The target is the SPOR domain of the cell division protein FtsN from Caulobacter vibrioides.

Target sequence: AVSTGPASVQIGALSSPALADKAWAEAVRLAPGLAAGKGKKVETVDKNGTTLYRTSVTGFATREAAKAFCEAIAASGKSCFVK

Starting antibody Fv, with heavy (HC) and light (LC) chains each numbered sequentially: VH: QVQLVQSGAEVKKPGASVKVSCKASGYISKTDAANWMRQAPGQGLEWMGWIRVLNGVTKYADKFQGRVTFTLDTSISTAYMELSRLRSDDTAVYYCARLEVDVETLAYWGQGTLVTVSS VL: DVVMTQSPLSLPVTLGQPASISCRSSQSLVDRFGITDLHWYLQKPGQSPQLLIYKASNRASGVPDRFSGSGSGTDFTLKISRVEAEDVGVYYCMQDVQVPLTFGQGTKLEIK

All structures and binding outcomes described here are computed predictions, not measurements.

Swap in HC Y27R + E104I and the binder ends up far weaker in prediction than the starting design. HC Tyr27 only grazes target Ser15, whereas HC Glu104 forms a salt bridge with target Arg54, hydrogen-bonds to Gln10 and lies against Ala13 and Leu52. The candidate cannot be placed reliably on the target. Isoleucine cannot supply the carboxylate's polar interactions, which is a plausible cause, although the two edits are not separated.

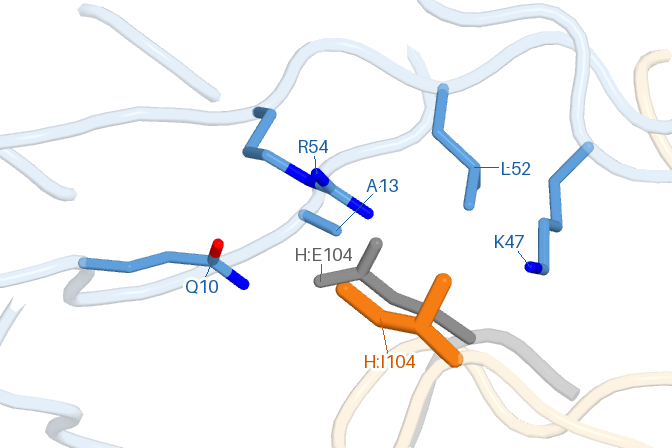
HC E104I is shown with target Gln10, Ala13, Lys47, Leu52 and Arg54, with the old side chain gray, the new one orange and target residues blue. The close-ups each come from a single predicted structure, whose polar contacts are dashed; only those that persist from model to model count as bonds in the text.

If HC R52Q + E104I is introduced, the predicted verdict for binding is impairment. In CDR-H2, HC Arg52 pairs with target Asp46 and hydrogen-bonds to the backbone of Gly49, so this candidate removes the charged partners of both Asp46 and Arg54. Again no trustworthy pose emerges. The shared edit casts suspicion on the loss of HC Glu104.

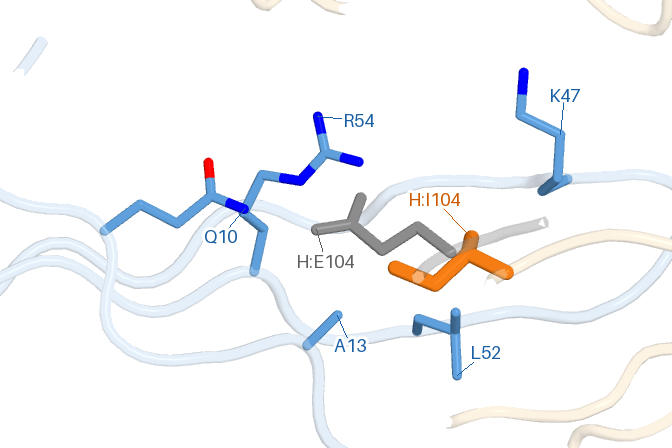
HC E104I is drawn among target Gln10, Ala13, Lys47, Leu52 and Arg54.

Against the incumbent, still the starting design, the HC W50L + L99N candidate ties on predicted affinity. HC Leu50 covers target Asn48 and Gly49 as the tryptophan does. HC Asn99 stays against target Thr50 and leaves Leu52, while hydrogen bonds to Asn48 and the Lys47 backbone replace the leucine's packing there. These polar gains may offset the loss of some CDR-H1 hydrogen bonding to target Thr50 and Thr51.

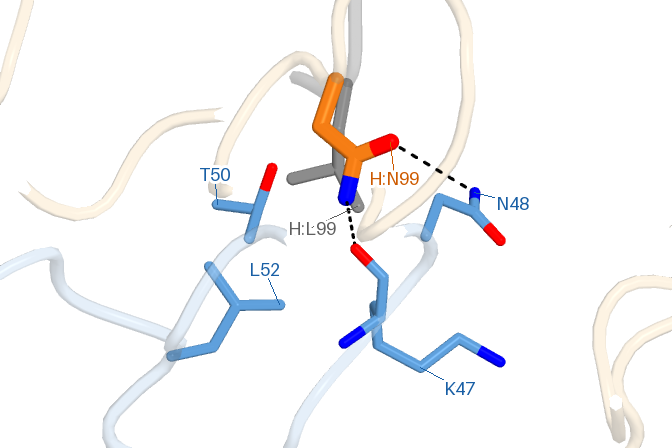
HC L99N appears beside target Lys47, Asn48, Thr50 and Leu52.

Applied to the incumbent, LC D37E + K55N slightly disfavors modelled binding. LC Asp37 forms a salt bridge with target Lys47, and the longer glutamate reaches Arg54 as well. LC Asn55 loses the lysine's faint contact with target Gln10, and HC Val101 comes away from target Ala13. An added salt bridge therefore does not guarantee a better interface.

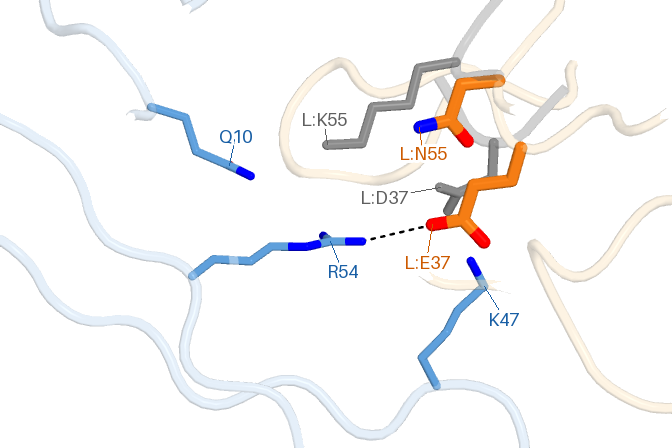
LC D37E + K55N is shown with target Gln10, Lys47 and Arg54.

With HC T31S + D32S swapped in, the candidate is expected to bind much like the incumbent. HC Ser31 preserves the threonine's packing and hydrogen bonds with target Thr51, suggesting that the methyl group is dispensable. HC Ser32 gives up the aspartate's hydrogen bond to target Thr50. Elsewhere, LC Tyr54 and LC Asn58 settle against target Phe81, which may compensate.

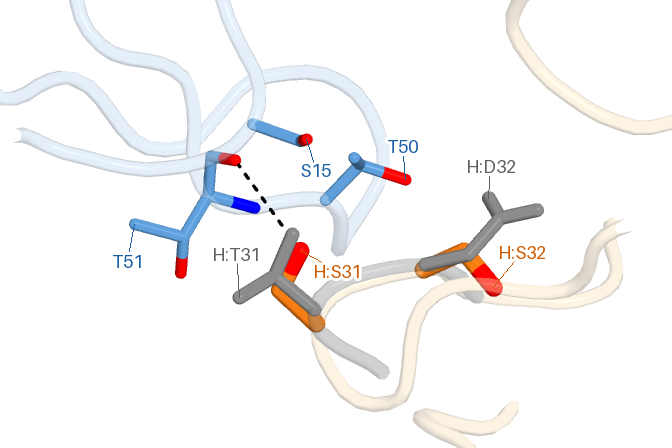
HC T31S + D32S is drawn with target Ser15, Thr50 and Thr51.

If HC T31S + D102P is introduced, the computed verdict is no change in binding. HC Ser31 again holds target Thr51 and here also hydrogen-bonds to the backbone of Ser15. In CDR-H3, HC Asp102 only brushes target Ala13 and Ser79, and the proline retains a marginal contact with Ala13. The main interactions survive, consistent with the tie.

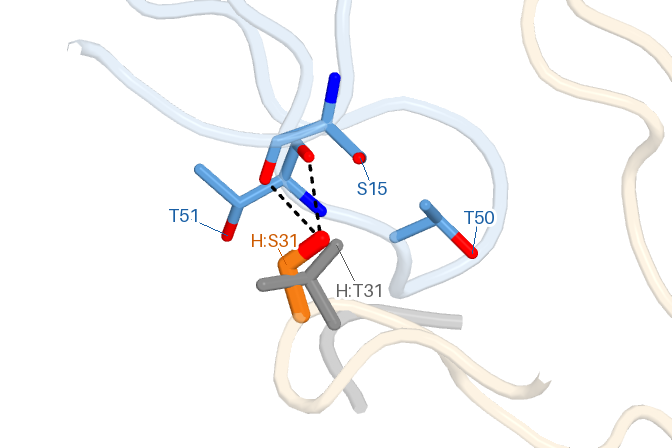
HC T31S appears with target Ser15, Thr50 and Thr51.

Against the incumbent, the HC D102P + LC V99E candidate wins on predicted affinity, and both edits are carried forward. The contacts do not explain the gain: HC Pro102 scarcely reaches target Ala13, and neither valine nor glutamate at LC 99 engages the target steadily. Proline may restrain CDR-H3, or glutamate may suit the positive charge around target Lys47. The proline also occurs in the preceding tie, but neither edit is tested alone.

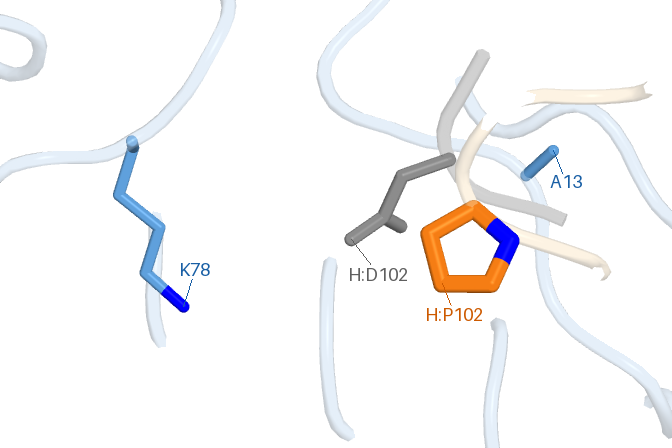
HC D102P is shown with target Ala13 and Lys78.

Applied to the new incumbent, HC D32S + LC A60F is binding-neutral in the model. Serine at HC 32 again forfeits the hydrogen bond to target Thr50, and LC 60 makes no lasting contact as either alanine or phenylalanine. Target Asn48 gains a hydrogen bond from LC Glu99 while losing its backbone bond to HC Asn35 and its packing with HC Leu99 and HC Leu106.

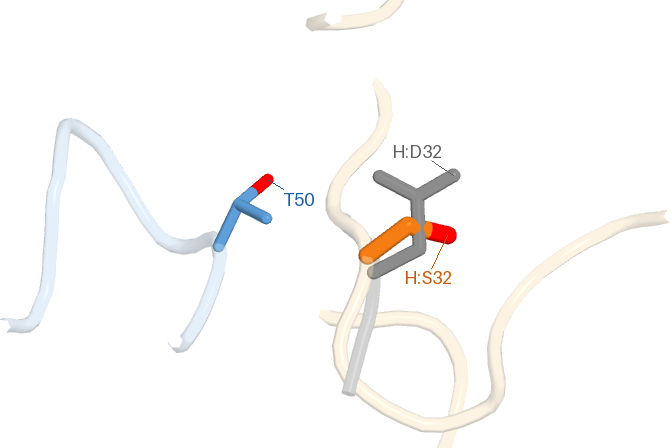
HC D32S is drawn next to target Thr50.

Swap in HC W50T + LC L101Y and the result is a slightly weaker predicted binder. The broad ring of HC Trp50 covers target Asn48 and Gly49, whereas threonine hardly reaches Asn48. LC Tyr101 replaces the leucine's packing against that asparagine with a hydrogen bond. The backbone pairing of HC Thr31 also slips from target Thr51 to Thr50, a change of register that may account for the cost.

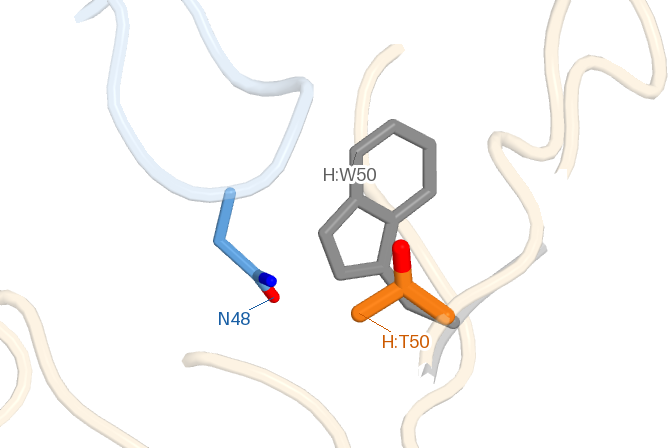
HC W50T is shown with target Asn48, with the old binder superimposed on the new pose.

If HC E104I + L106E is introduced, the prediction is severe impairment of binding. In the incumbent, HC Glu104 pairs with target Arg54 and rests on Ala13 and Leu52, while HC Leu106 lies against target Asn48. The candidate's pose is too uncertain for contacts to be assigned. A carboxylate two positions along CDR-H3 apparently cannot stand in for the one removed.

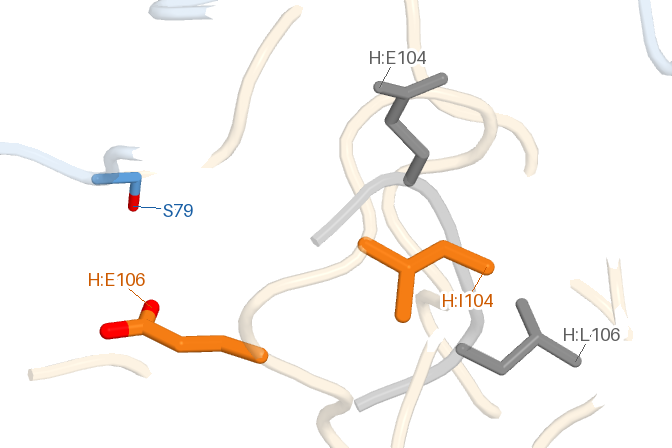
HC E104I + L106E is shown with target Ser79, with the old binder overlaid on the new pose.

Against the incumbent, the LC D37N + L101P candidate wins narrowly on computed affinity, and both edits are retained. LC Asn37 holds target Lys47 by a hydrogen bond in place of a salt bridge, and LC Pro101 largely withdraws from target Asn48, against which HC Asn35 now packs. A backbone hydrogen bond to Lys47 passes from LC Asp96 to HC Glu104. Since LC Asp96 still supplies a countercharge, a neutral amide may suffice at LC 37, though either edit could be responsible for the gain.

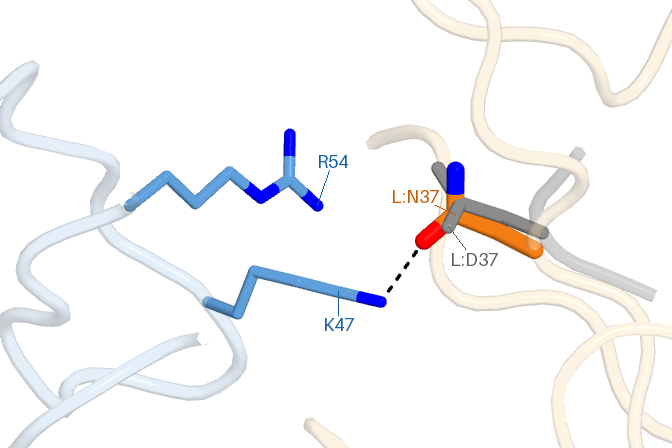
LC D37N appears with target Lys47 and Arg54.

Applied to this incumbent, HC L99Q + P102L is neutral for predicted binding. HC Leu99 rests against target Lys47, Thr50 and Leu52, whereas glutamine concentrates on Lys47 and Asn48, hydrogen-bonding to both. HC Leu102 exchanges a glancing contact with target Ala13 for one with Ser79. As in the HC Asn99 candidate, new polar contacts coincide with lost CDR-H1 hydrogen bonds to target Thr50 and Thr51, and the changes may cancel.

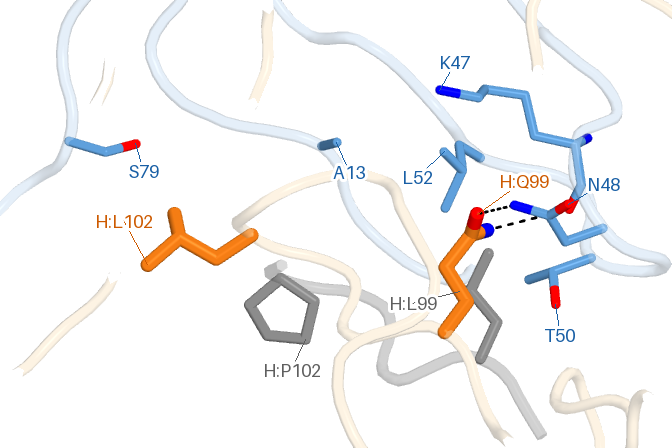
HC L99Q + P102L is drawn with target Ala13, Lys47, Asn48, Thr50, Leu52 and Ser79.

Swap in HC S29P + D32S and the candidate is modelled as binding about as well as the incumbent. HC Pro29 sits against target Ser15, which the original serine only skims, while HC Ser32 once more lacks the hydrogen bond to target Thr50. Either a small gain balances a small loss, or neither contact matters much.

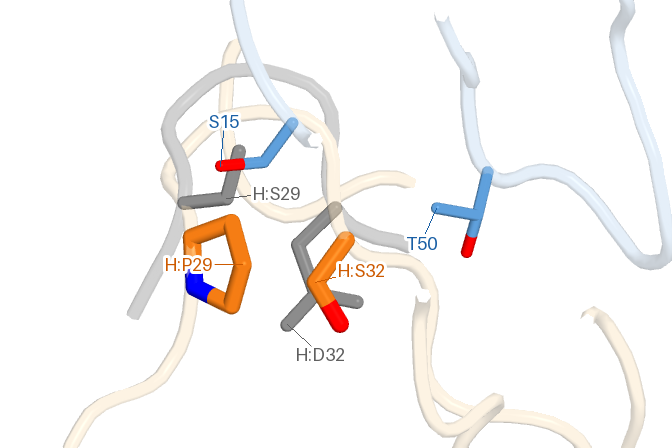
HC S29P + D32S is shown with target Ser15 and Thr50.

If HC S29P is introduced alone, the expected verdict for binding is no change. Proline makes the same closer contact with target Ser15, this time with HC Asp32 intact. That packing thus seems to add little, which in turn implies that the aspartate's hydrogen bond is worth little too.

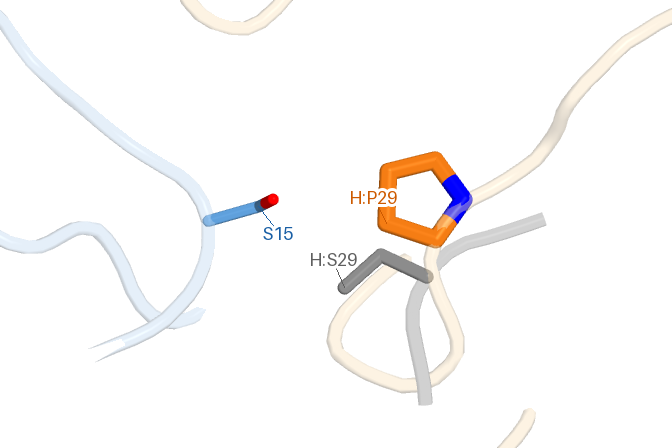
HC S29P is drawn beside target Ser15.

Against the incumbent, the HC S29N candidate ties on modelled affinity. Asparagine, like serine, makes only passing contact with target Ser15, and new packing between LC Phe33 and target Arg54 brings no evident benefit. The equivalence of serine, proline and asparagine suggests that HC 29 is a tolerant position at the rim.

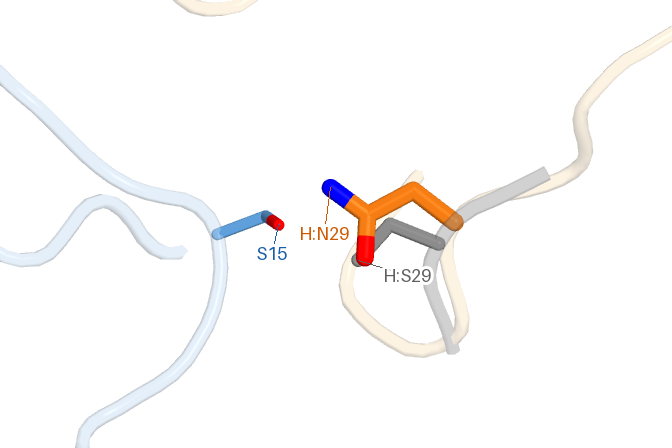
HC S29N appears beside target Ser15.

Applied to the incumbent, HC R52K slightly favors predicted binding and is carried forward. Lysine keeps the arginine's hydrogen bond to the backbone of target Gly49 but loses the salt bridge with Asp46. This single edit indicates that the bridge is dispensable. The contacts do not show why lysine does better, although its smaller charged group may fit more easily beside the target loop.

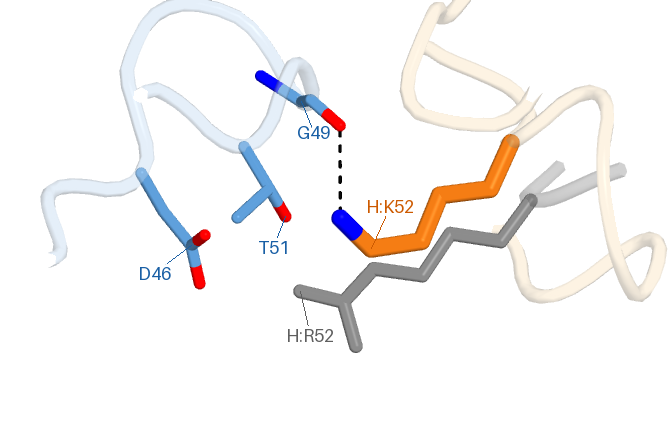
HC R52K is shown with target Asp46, Gly49 and Thr51.

Swap in HC N35S + LC D96L and the binder is predicted to end up weaker than the incumbent. LC Asp96 forms a salt bridge with target Lys47 and a hydrogen bond with Asn48. Leucine loses both, offering only a backbone bond to Lys47 and packing against Asn48. HC Ser35 still hydrogen-bonds to Asn48 but lacks the asparagine's packing and its bond to the target backbone. With LC 37 already neutral, Lys47 is left without a salt bridge, a likely but unisolated cause.

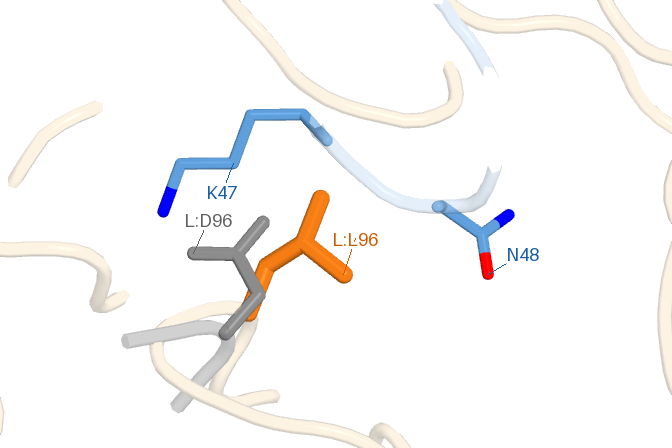
LC D96L is drawn with target Lys47 and Asn48.

If HC T105Q + LC K55H is introduced, the computed verdict is impaired binding. HC 105 only grazes target Asn48 as either residue, and LC His55 trades the lysine's slight contact with target Gln10 for equally slight ones with Arg54 and Phe81. The cost may be indirect, since HC Val101 leaves target Ala13 and HC Glu104 loses its backbone hydrogen bond to target Lys47.

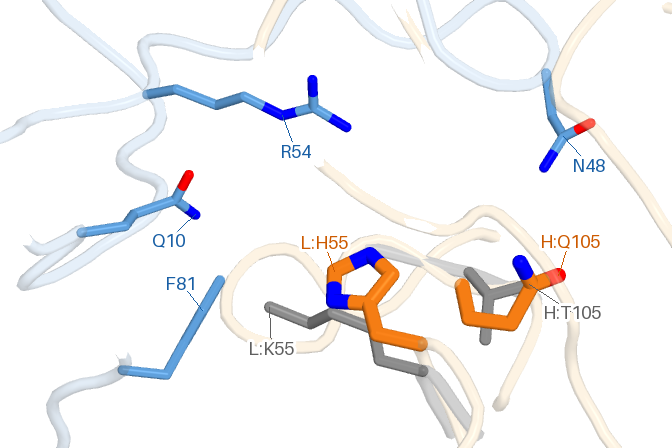
HC T105Q + LC K55H is shown with target Gln10, Asn48, Arg54 and Phe81.

The best design overall combines HC R52K + D102P with LC D37N + V99E + L101P. It is predicted to bind far better than the starting design, and its interface is modelled with moderate confidence.

Final sequence: VH: QVQLVQSGAEVKKPGASVKVSCKASGYISKTDAANWMRQAPGQGLEWMGWIKVLNGVTKYADKFQGRVTFTLDTSISTAYMELSRLRSDDTAVYYCARLEVPVETLAYWGQGTLVTVSS VL: DVVMTQSPLSLPVTLGQPASISCRSSQSLVDRFGITNLHWYLQKPGQSPQLLIYKASNRASGVPDRFSGSGSGTDFTLKISRVEAEDVGVYYCMQDVQEPPTFGQGTKLEIK

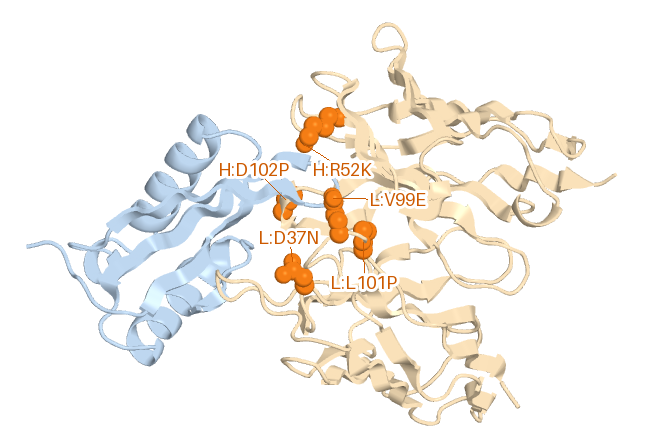
The whole final complex is shown with the target pale blue, the binder pale orange and side chains that differ from the start as orange spheres.

The predictions favor a binder that surrounds the target's Asn48–Gly49 loop and offers carboxylates to the nearby strand residues Lys47 and Arg54. HC Glu104 and LC Asp31 pair with Arg54, while LC Asp96 pairs with Lys47, assisted by a neutral amide at LC 37. The loop is best served by a bulky hydrophobic side chain at HC 50 and by donors to its backbone at HC 35 and HC 52, with lysine slightly preferred to arginine at the latter. HC 31, as threonine or serine, pairs with the backbone of target Thr51. Nonpolar residues complete the modelled interface, although several are never varied: HC Val101 on target Ala13, Leu14 and Leu52, LC Phe33 on target Glu43 and Val45, and LC Ile35 on target Arg54 and Phe81.

HC 29 and HC 32 tolerate the replacements tried, and HC 99 accepts leucine or an amide. With the caveat that the evidence comes from paired edits, the predictions argue against hydrophobic replacements for HC Glu104 or LC Asp96, against combining glutamine at HC 105 with histidine at LC 55 and, more mildly, against a small residue at HC 50. They favor preserving the existing charge pairs with target Lys47 and Arg54 at LC 96 and HC 104 over adding contacts at the rim.